Scientist: The target is a DUF7683 domain-containing protein from an Alphaproteobacteria bacterium: MVEIERYIAVFNRDGFGDEFLVQELPLPDIPLLELQKLFSIAGDNPMYDCYPITIANVSFFKKWVDQEFNFERYEYFLECSAKS

The starting binder is this nanobody: QVQLVESGGGLVQAGGSLRLSCAASGRSSSIPSMGWFRQAPGKEREFVAAIAWSIGRTYYADSVKGRFTISRDNAKNTVYLQMNSLKPEDTAVYYCAAAEFAGRGYYEDEYAYWGQGTQVTVSS

Structure prediction before any mutation:
């Protein structure tokens, strides 16, 4: 079984640089059920996809990271990868 | 298991266009990410483009940005690579790949499934 990690991926918006990843913000092991509720994802979906973090849902993520969010400059996504 | 079948490769003159397709079958309805890589003779395989399936977030190598477009058709479980303004240095075998996880899609080590490749040759 492949172990996974989740993190917030930070990308420049158009006009502020290229579209390459600027930064990854580590997240603790957030219960999957809480993420499923936040994004309205079915309980049998392990959420291995990419999910947008926006003004509408950012307050949830501020409980887990001490980070200022700047949606004018950046786009933010909840991402999942195999642990290296 | 996921099987990937590329098509659409061929010979094209510089400045021309070509569209590659990659059809996924098997357990394909929940593939989080798909991408394209290419390998020219004597070179290491390199990232070209990737798409996160559910939201359509796209990623491109600098060398193809503005010329290539990755897209998807959810109903057909197919990704496309539209290649415009082709140059001789785009000549390579193009591989479709699929990942179990959507993150870090520009690293080939994230991809678990690979097609056999389709040749693209751009003549001057």

Where do they meet?

Colleague: At a site built mostly of target strands. With each chain numbered sequentially, binder CDR3 lays Phe101 against target Val2, Ile4 and Tyr48, pairs its backbone with target Tyr48 and Cys80, and extends Arg104 to target Glu5 and Glu24. CDR2 meets target Phe11, Asp49, Cys50 and Phe77, while CDR1 rests on target Tyr48 and Asp49. None of these binders has been made or assayed; structures and outcomes alike are computed.

Scientist: What does S29D/E110Q do, in CDR1 and CDR3?

Colleague: It is predicted to be advantageous, and becomes the parent, the design on which further substitutions are made. Binder Glu110 only grazes target Ser81 and Ala82, whereas glutamine, whose amide can donate a hydrogen bond, engages the Ala82 backbone. Binder position 29 has no steady contact either way. The new bond may explain the gain, but neither substitution is isolated.

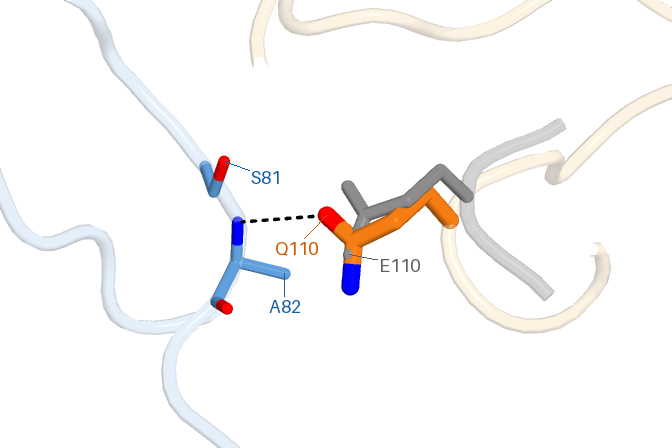
E110Q beside target Ser81 and Ala82, with the old side chain gray, the new one orange and target residues blue. In every panel, a dashed line is a polar contact in that particular model; the description keeps to bonds found in a majority of the models.

Scientist: And Y59L/F101V/G103N, across CDR2 and CDR3?

Colleague: That variant is predicted to be severely damaging, and cannot be placed reliably on the target. In the parent, Tyr59 leans on target Phe11 and Phe20, Phe101 covers a largely hydrophobic patch, and Gly103 bonds through its backbone to target Cys80 and Ser81. Removing both rings while crowding the glycine position could undo that fit.

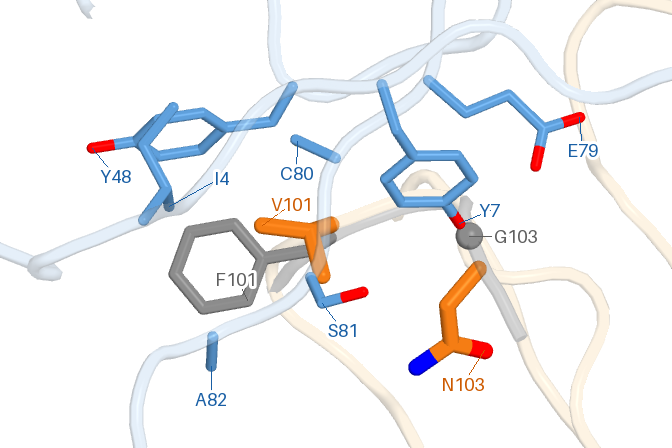
F101V/G103N near target Ile4, Tyr48, Cys80 and Ser81.

Scientist: How about Y59F/A102P?

Colleague: It is predicted to be very damaging too, with no dependable bound structure. Binder Ala102 shares a backbone hydrogen bond with target Tyr48. Proline lacks an amide hydrogen and restricts the backbone, so it plausibly disrupts this pairing, although losing the binder's Tyr59 hydroxyl may contribute.

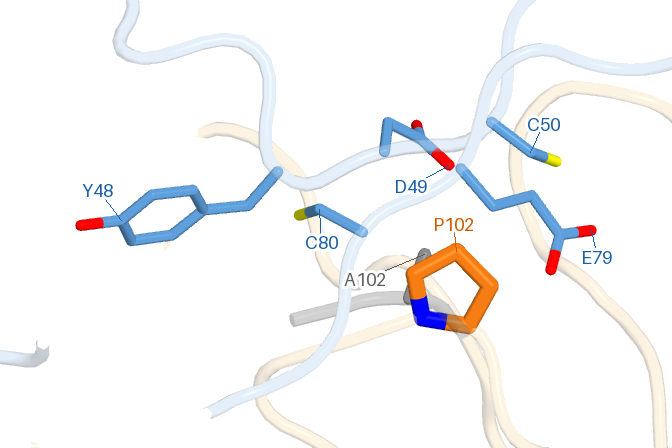
A102P beside target Tyr48, Asp49, Cys50 and Cys80.

Scientist: What comes of P32F/A102S, in CDR1 and CDR3?

Colleague: This pair is predicted to be advantageous and is carried forward. Binder Ser102 keeps the backbone pairing with target Tyr48 and adds pairing with Cys80, while its small hydroxyl finds backbone partners in target Tyr48, Asp49, Cys50 and Cys80. Binder Phe32 covers target Tyr48 and Asp49, as proline does, but offers a broader surface. Either could help.

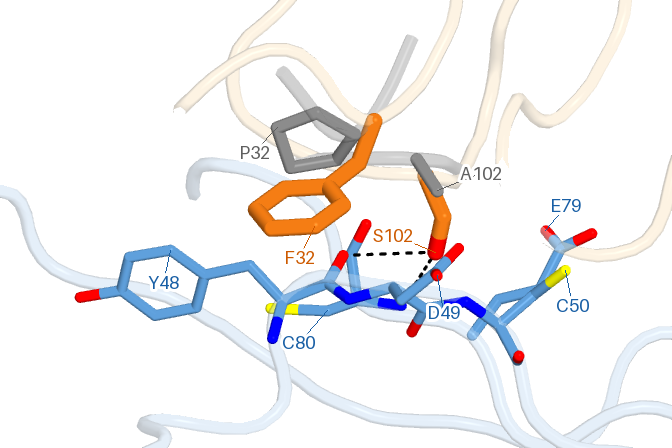
P32F/A102S with target Tyr48, Asp49, Cys50 and Cys80.

Scientist: From that parent, what about F32N/R104W?

Colleague: It is predicted to be strongly damaging. Binder Asn32 keeps the same neighbours, but Trp104, despite hydrogen bonds to target Glu5 and Ser81, cannot reproduce arginine's salt bridges to Glu5 and Glu24. Binder Tyr59, Gly103 and Gln110 also lose hydrogen bonds. This acidic patch seems to prefer a positive charge.

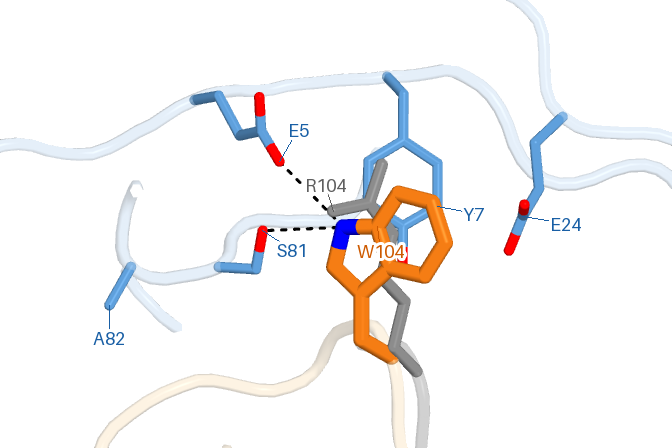
R104W among target Glu5, Tyr7, Glu24 and Ser81.

Scientist: How does Y59F/R104F fare?

Colleague: The prediction is again heavily damaging. Binder Phe104 retains a backbone bond to target Tyr7, but neither the salt bridges nor the packing against Tyr7 and Ser81. Binder Phe59 stays on target Phe11 and gains Leu21, yet has no hydroxyl for target Glu79. Both substitutions remove polar contacts, so the cost may be shared.

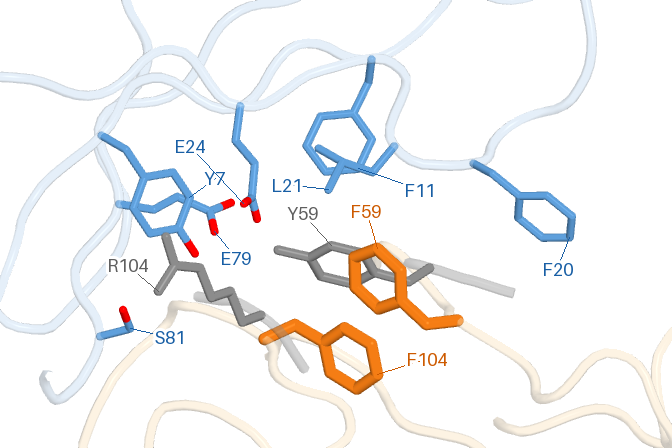
Y59F/R104F with target Tyr7, Phe11, Leu21, Glu24 and Glu79.

Scientist: What happens with W53L/E108Q/D109E, in CDR2 and CDR3?

Colleague: The variant is predicted to be advantageous and becomes the parent. Binder positions 53 and 108 make no lasting contact before or after, and position 109 gives up a faint touch on target Ser84. Binder Arg57 also leaves target Phe77. The contacts do not explain this gain.

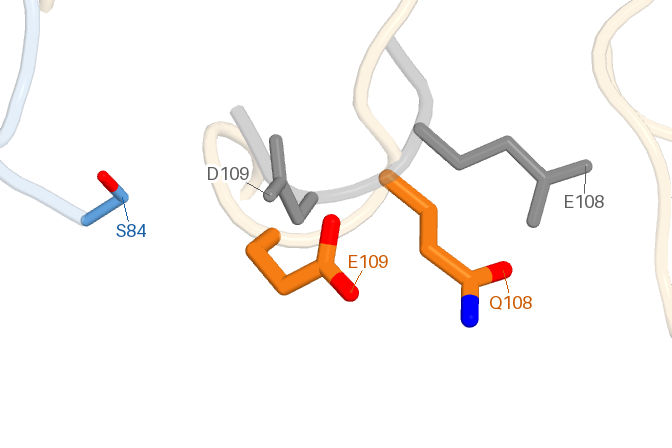
E108Q/D109E shown with target Ser84.

Scientist: And S102R/R104W/Y106V, all in CDR3?

Colleague: Together they are predicted to be severely damaging, leaving the binder's placement uncertain. The parent's Ser102 nestles against target backbone, where arginine probably lacks room, and replacing its Arg104 removes the partner for target Glu5 and Glu24. Binder Tyr106 only brushes target Leu21 and Glu24, making it a less obvious suspect.

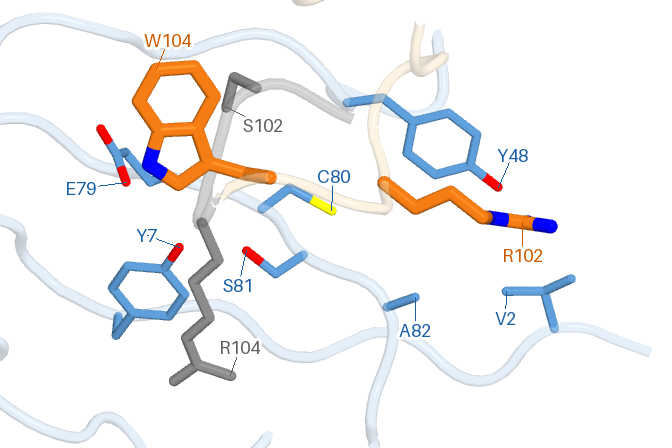
S102R/R104W overlaid on the parent's pose, near target Tyr7, Tyr48, Cys80 and Ser81.

Scientist: What is the effect of R57M/T58R/Q110W?

Colleague: It is predicted to be highly damaging. In CDR2, Met57 contacts target Phe11 and Phe77 but forfeits arginine's salt bridge to Glu79, and Arg58 finds no steady partner. Binder Trp110 lies against target Ser81 and Ala82 without glutamine's hydrogen bond. Binder Ser102 and Gly103 lose bonds too, so added packing apparently fails to replace polar contacts.

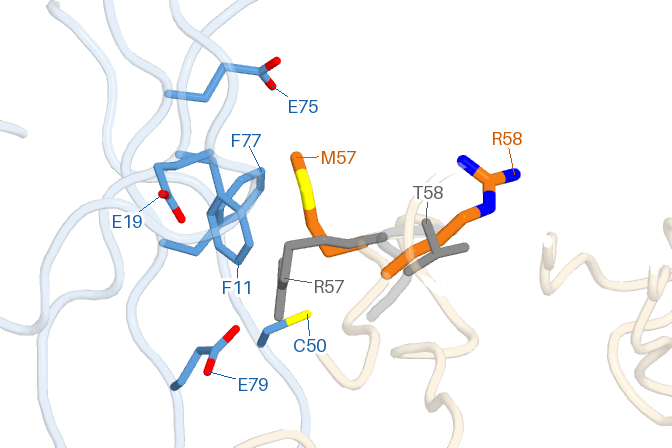
R57M/T58R near target Phe11, Glu75, Phe77 and Glu79.

Scientist: Suppose the variant is S54R/S102V.

Colleague: That is predicted to be damaging. In CDR2, Arg54 turns serine's hydrogen bond to target Asp49 into a salt bridge and reaches the Cys50 backbone. However, binder Val102 lacks the hydroxyl's bonds and loses backbone pairing with target Cys80, while Gly103 releases target Ser81. Those losses may outweigh the new charge pair.

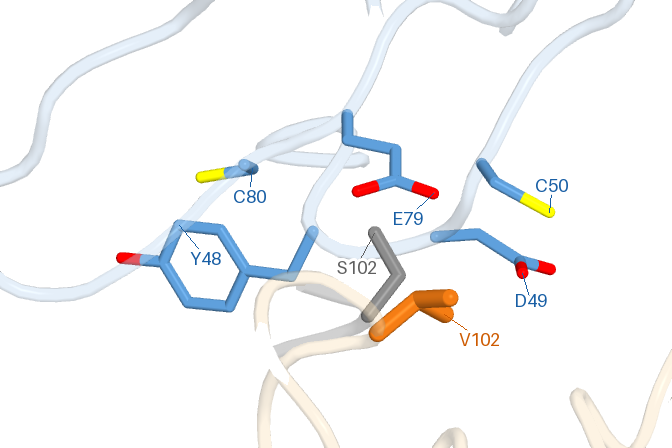
S102V beside target Tyr48, Asp49, Cys50 and Cys80.

Scientist: What about F101T/Y106R?

Colleague: This pair is predicted to be strongly damaging. Binder Thr101 still meets target Tyr48, Cys80 and Ser81, but falls short of Val2, Ile4 and Ala82, which phenylalanine covers. Binder position 106 remains marginal, near target Leu21. Lost hydrophobic coverage is the likelier cause.

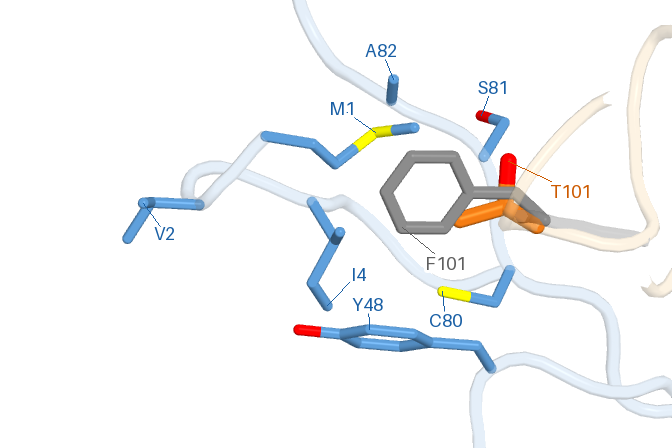
F101T with target Val2, Ile4, Tyr48 and Ala82.

Scientist: How does R57N/R104Q compare with the parent?

Colleague: It is predicted to be very damaging. Binder Asn57 touches target Phe11 and Phe77 without the bridge to Glu79. Binder Gln104 merely skims target Tyr7 and Ser81, losing the bridges to Glu5 and Glu24. Neighbouring CDR3 bonds to target Cys80 and Ser81 also go. Shorter, neutral amides appear to be poor replacements for these arginines.

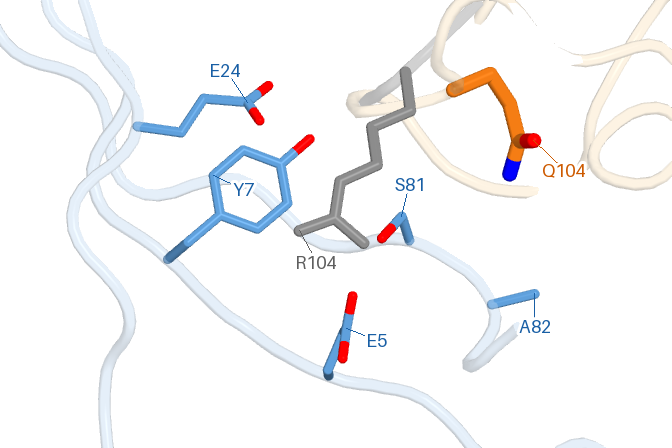
R104Q among target Glu5, Tyr7, Glu24 and Ser81.

Scientist: And D29S/Y106G?

Colleague: The combination is predicted to be damaging. Binder position 29 returns to serine, still without steady contact, and Gly106 loses tyrosine's light touch on target Leu21 and Glu24. Binder Arg104 gains a backbone bond to target Tyr7 as Gly103 loses its bond to target Ser81. These small shifts offer no clear explanation.

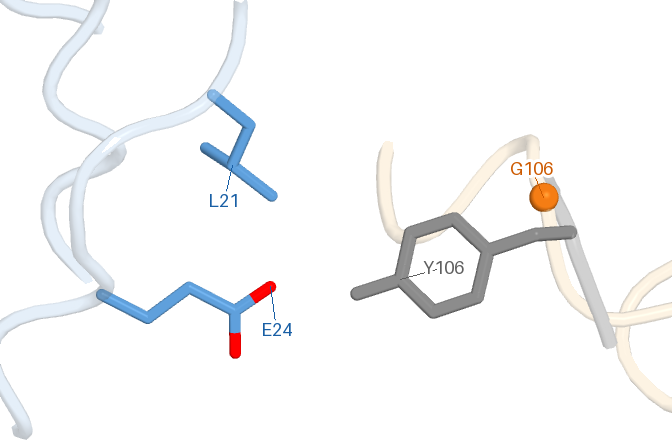
Y106G beside target Leu21 and Glu24.

Scientist: What does A52I/E100V do, in CDR2 and CDR3?

Colleague: It is predicted to be advantageous, and both substitutions join the parent. Unlike alanine, binder Ile52 just reaches target Asp49, Cys50 and Glu79. Binder position 100 grazes target Tyr48 either way, and Arg57 gains a bond to the backbone of target Asn12. Better filling or less negative charge near an acidic surface could account for it.

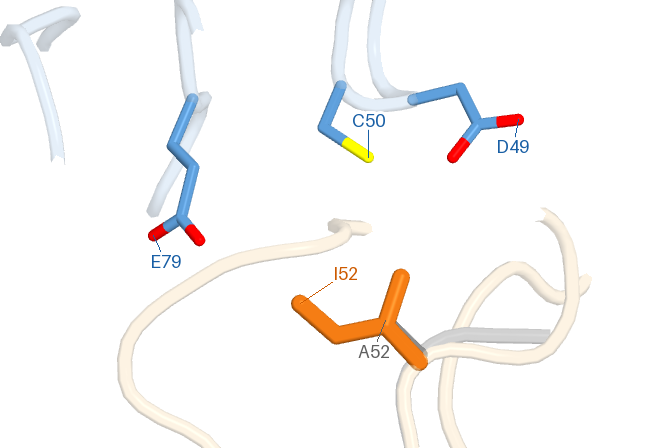
A52I near target Asp49, Cys50 and Glu79.

Scientist: How about R57V/S102L?

Colleague: That variant is predicted to be severely damaging, and no trustworthy arrangement emerges. The parent's Arg57 bridges to target Glu75 and bonds to the backbone of Asn12 and Glu19, which valine's side chain cannot do. Leucine at binder position 102 removes the hydroxyl and probably crowds the target backbone.

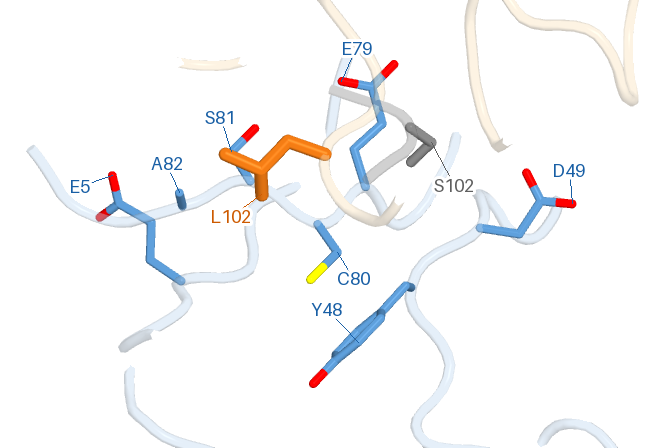
S102L overlaid on the parent's pose, near target Tyr48, Asp49 and Cys80.

Scientist: What follows from F32P/S102A, restoring the starting residues there?

Colleague: The reversal is predicted to be damaging. Binder Pro32 keeps target Asp49 but loses Tyr48. Binder Ala102 preserves backbone pairing with target Tyr48 and Cys80, without serine's side-chain bonds, and binder Ile55, Arg57 and Tyr106 shed contacts. This supports Phe32 and Ser102 as a pair without separating their contributions.

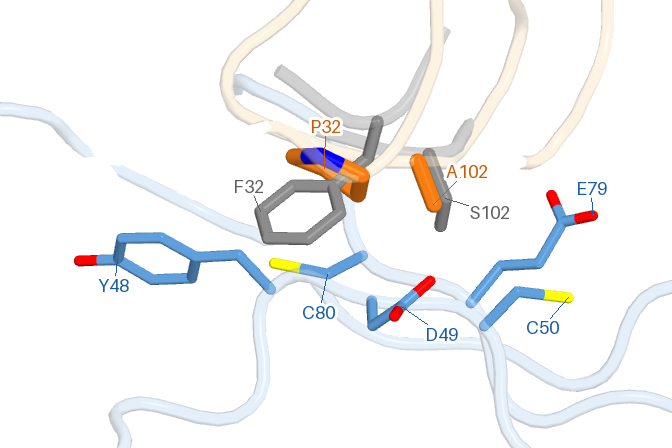
F32P/S102A with target Tyr48, Asp49, Cys50 and Cys80.

Scientist: And F101W/R104L?

Colleague: It is predicted to be heavily damaging. Binder Trp101 retains most of phenylalanine's neighbours but loses target Tyr48, so the larger ring brings no extra coverage. Binder Leu104 makes a backbone bond to target Tyr7 but leaves Glu5 and Glu24 without their salt bridges, a likely cost shared with the other Arg104 replacements.

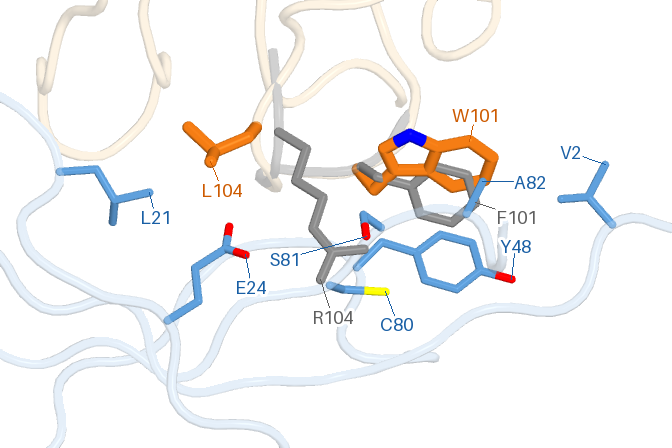
F101W/R104L near target Val2, Glu24, Tyr48 and Ser81.

Scientist: What happens with F32L/F101G?

Colleague: This is predicted to be severely damaging, with no credible docking. In the parent, both rings contact target Tyr48, and Phe101 also spans target Val2, Ile4 and Cys80 through Ala82. Glycine leaves no side chain to cover that patch, though the part played by binder Leu32 is unresolved.

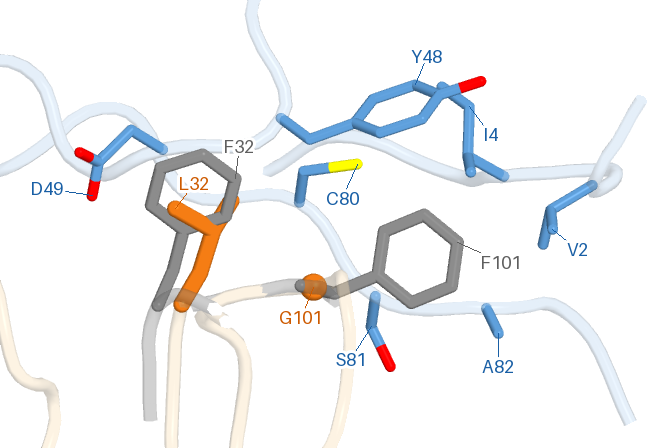
F32L/F101G with target Val2, Ile4, Tyr48 and Asp49.

Scientist: Which design comes out best overall?

Colleague: The one carrying S29D/P32F/A52I/W53L/E100V/A102S/E108Q/D109E/E110Q. Relative to the start, that set is predicted to be strongly advantageous, with a confidently modelled interface. Its sequence is: QVQLVESGGGLVQAGGSLRLSCAASGRSDSIFSMGWFRQAPGKEREFVAAIILSIGRTYYADSVKGRFTISRDNAKNTVYLQMNSLKPEDTAVYYCAAAVFSGRGYYQEQYAYWGQGTQVTVSS

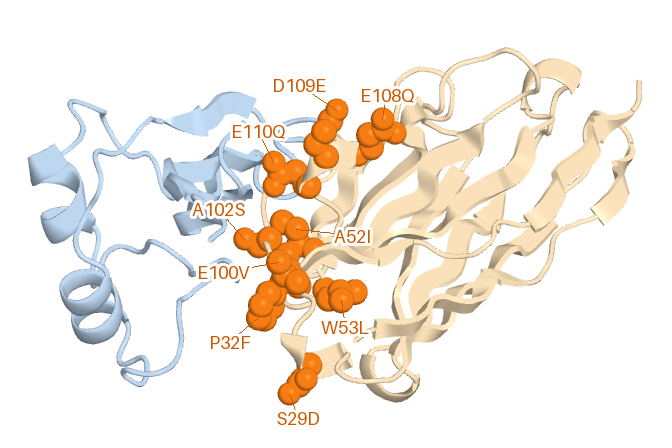
The final complex, with the target pale blue, the binder pale orange and side chains that differ from the start as orange spheres.

Scientist: So what does this target want from a binder?

Colleague: The predictions favor a CDR3 built around binder positions 101 to 104. Phe101 supplies a ring for target Val2, Ile4 and Tyr48. Ser102 offers a small hydroxyl to the target backbone, Gly103 pairs with target Cys80, and Arg104 brings reach and positive charge to target Glu5 and Glu24.

Around that core, they favor binder Phe32 against target Tyr48, binder Gln110 bonding to target Ala82, and binder Arg57 and Tyr59 over target Phe11, with the arginine reaching target Glu75 or Glu79. They disfavor variants that shrink binder position 101, put proline or bulk at 102, or remove the charge at 57 or 104. Because the substitutions always come in groups, each preference remains an inference, best supported where different replacements fare alike, as at binder positions 101 and 104.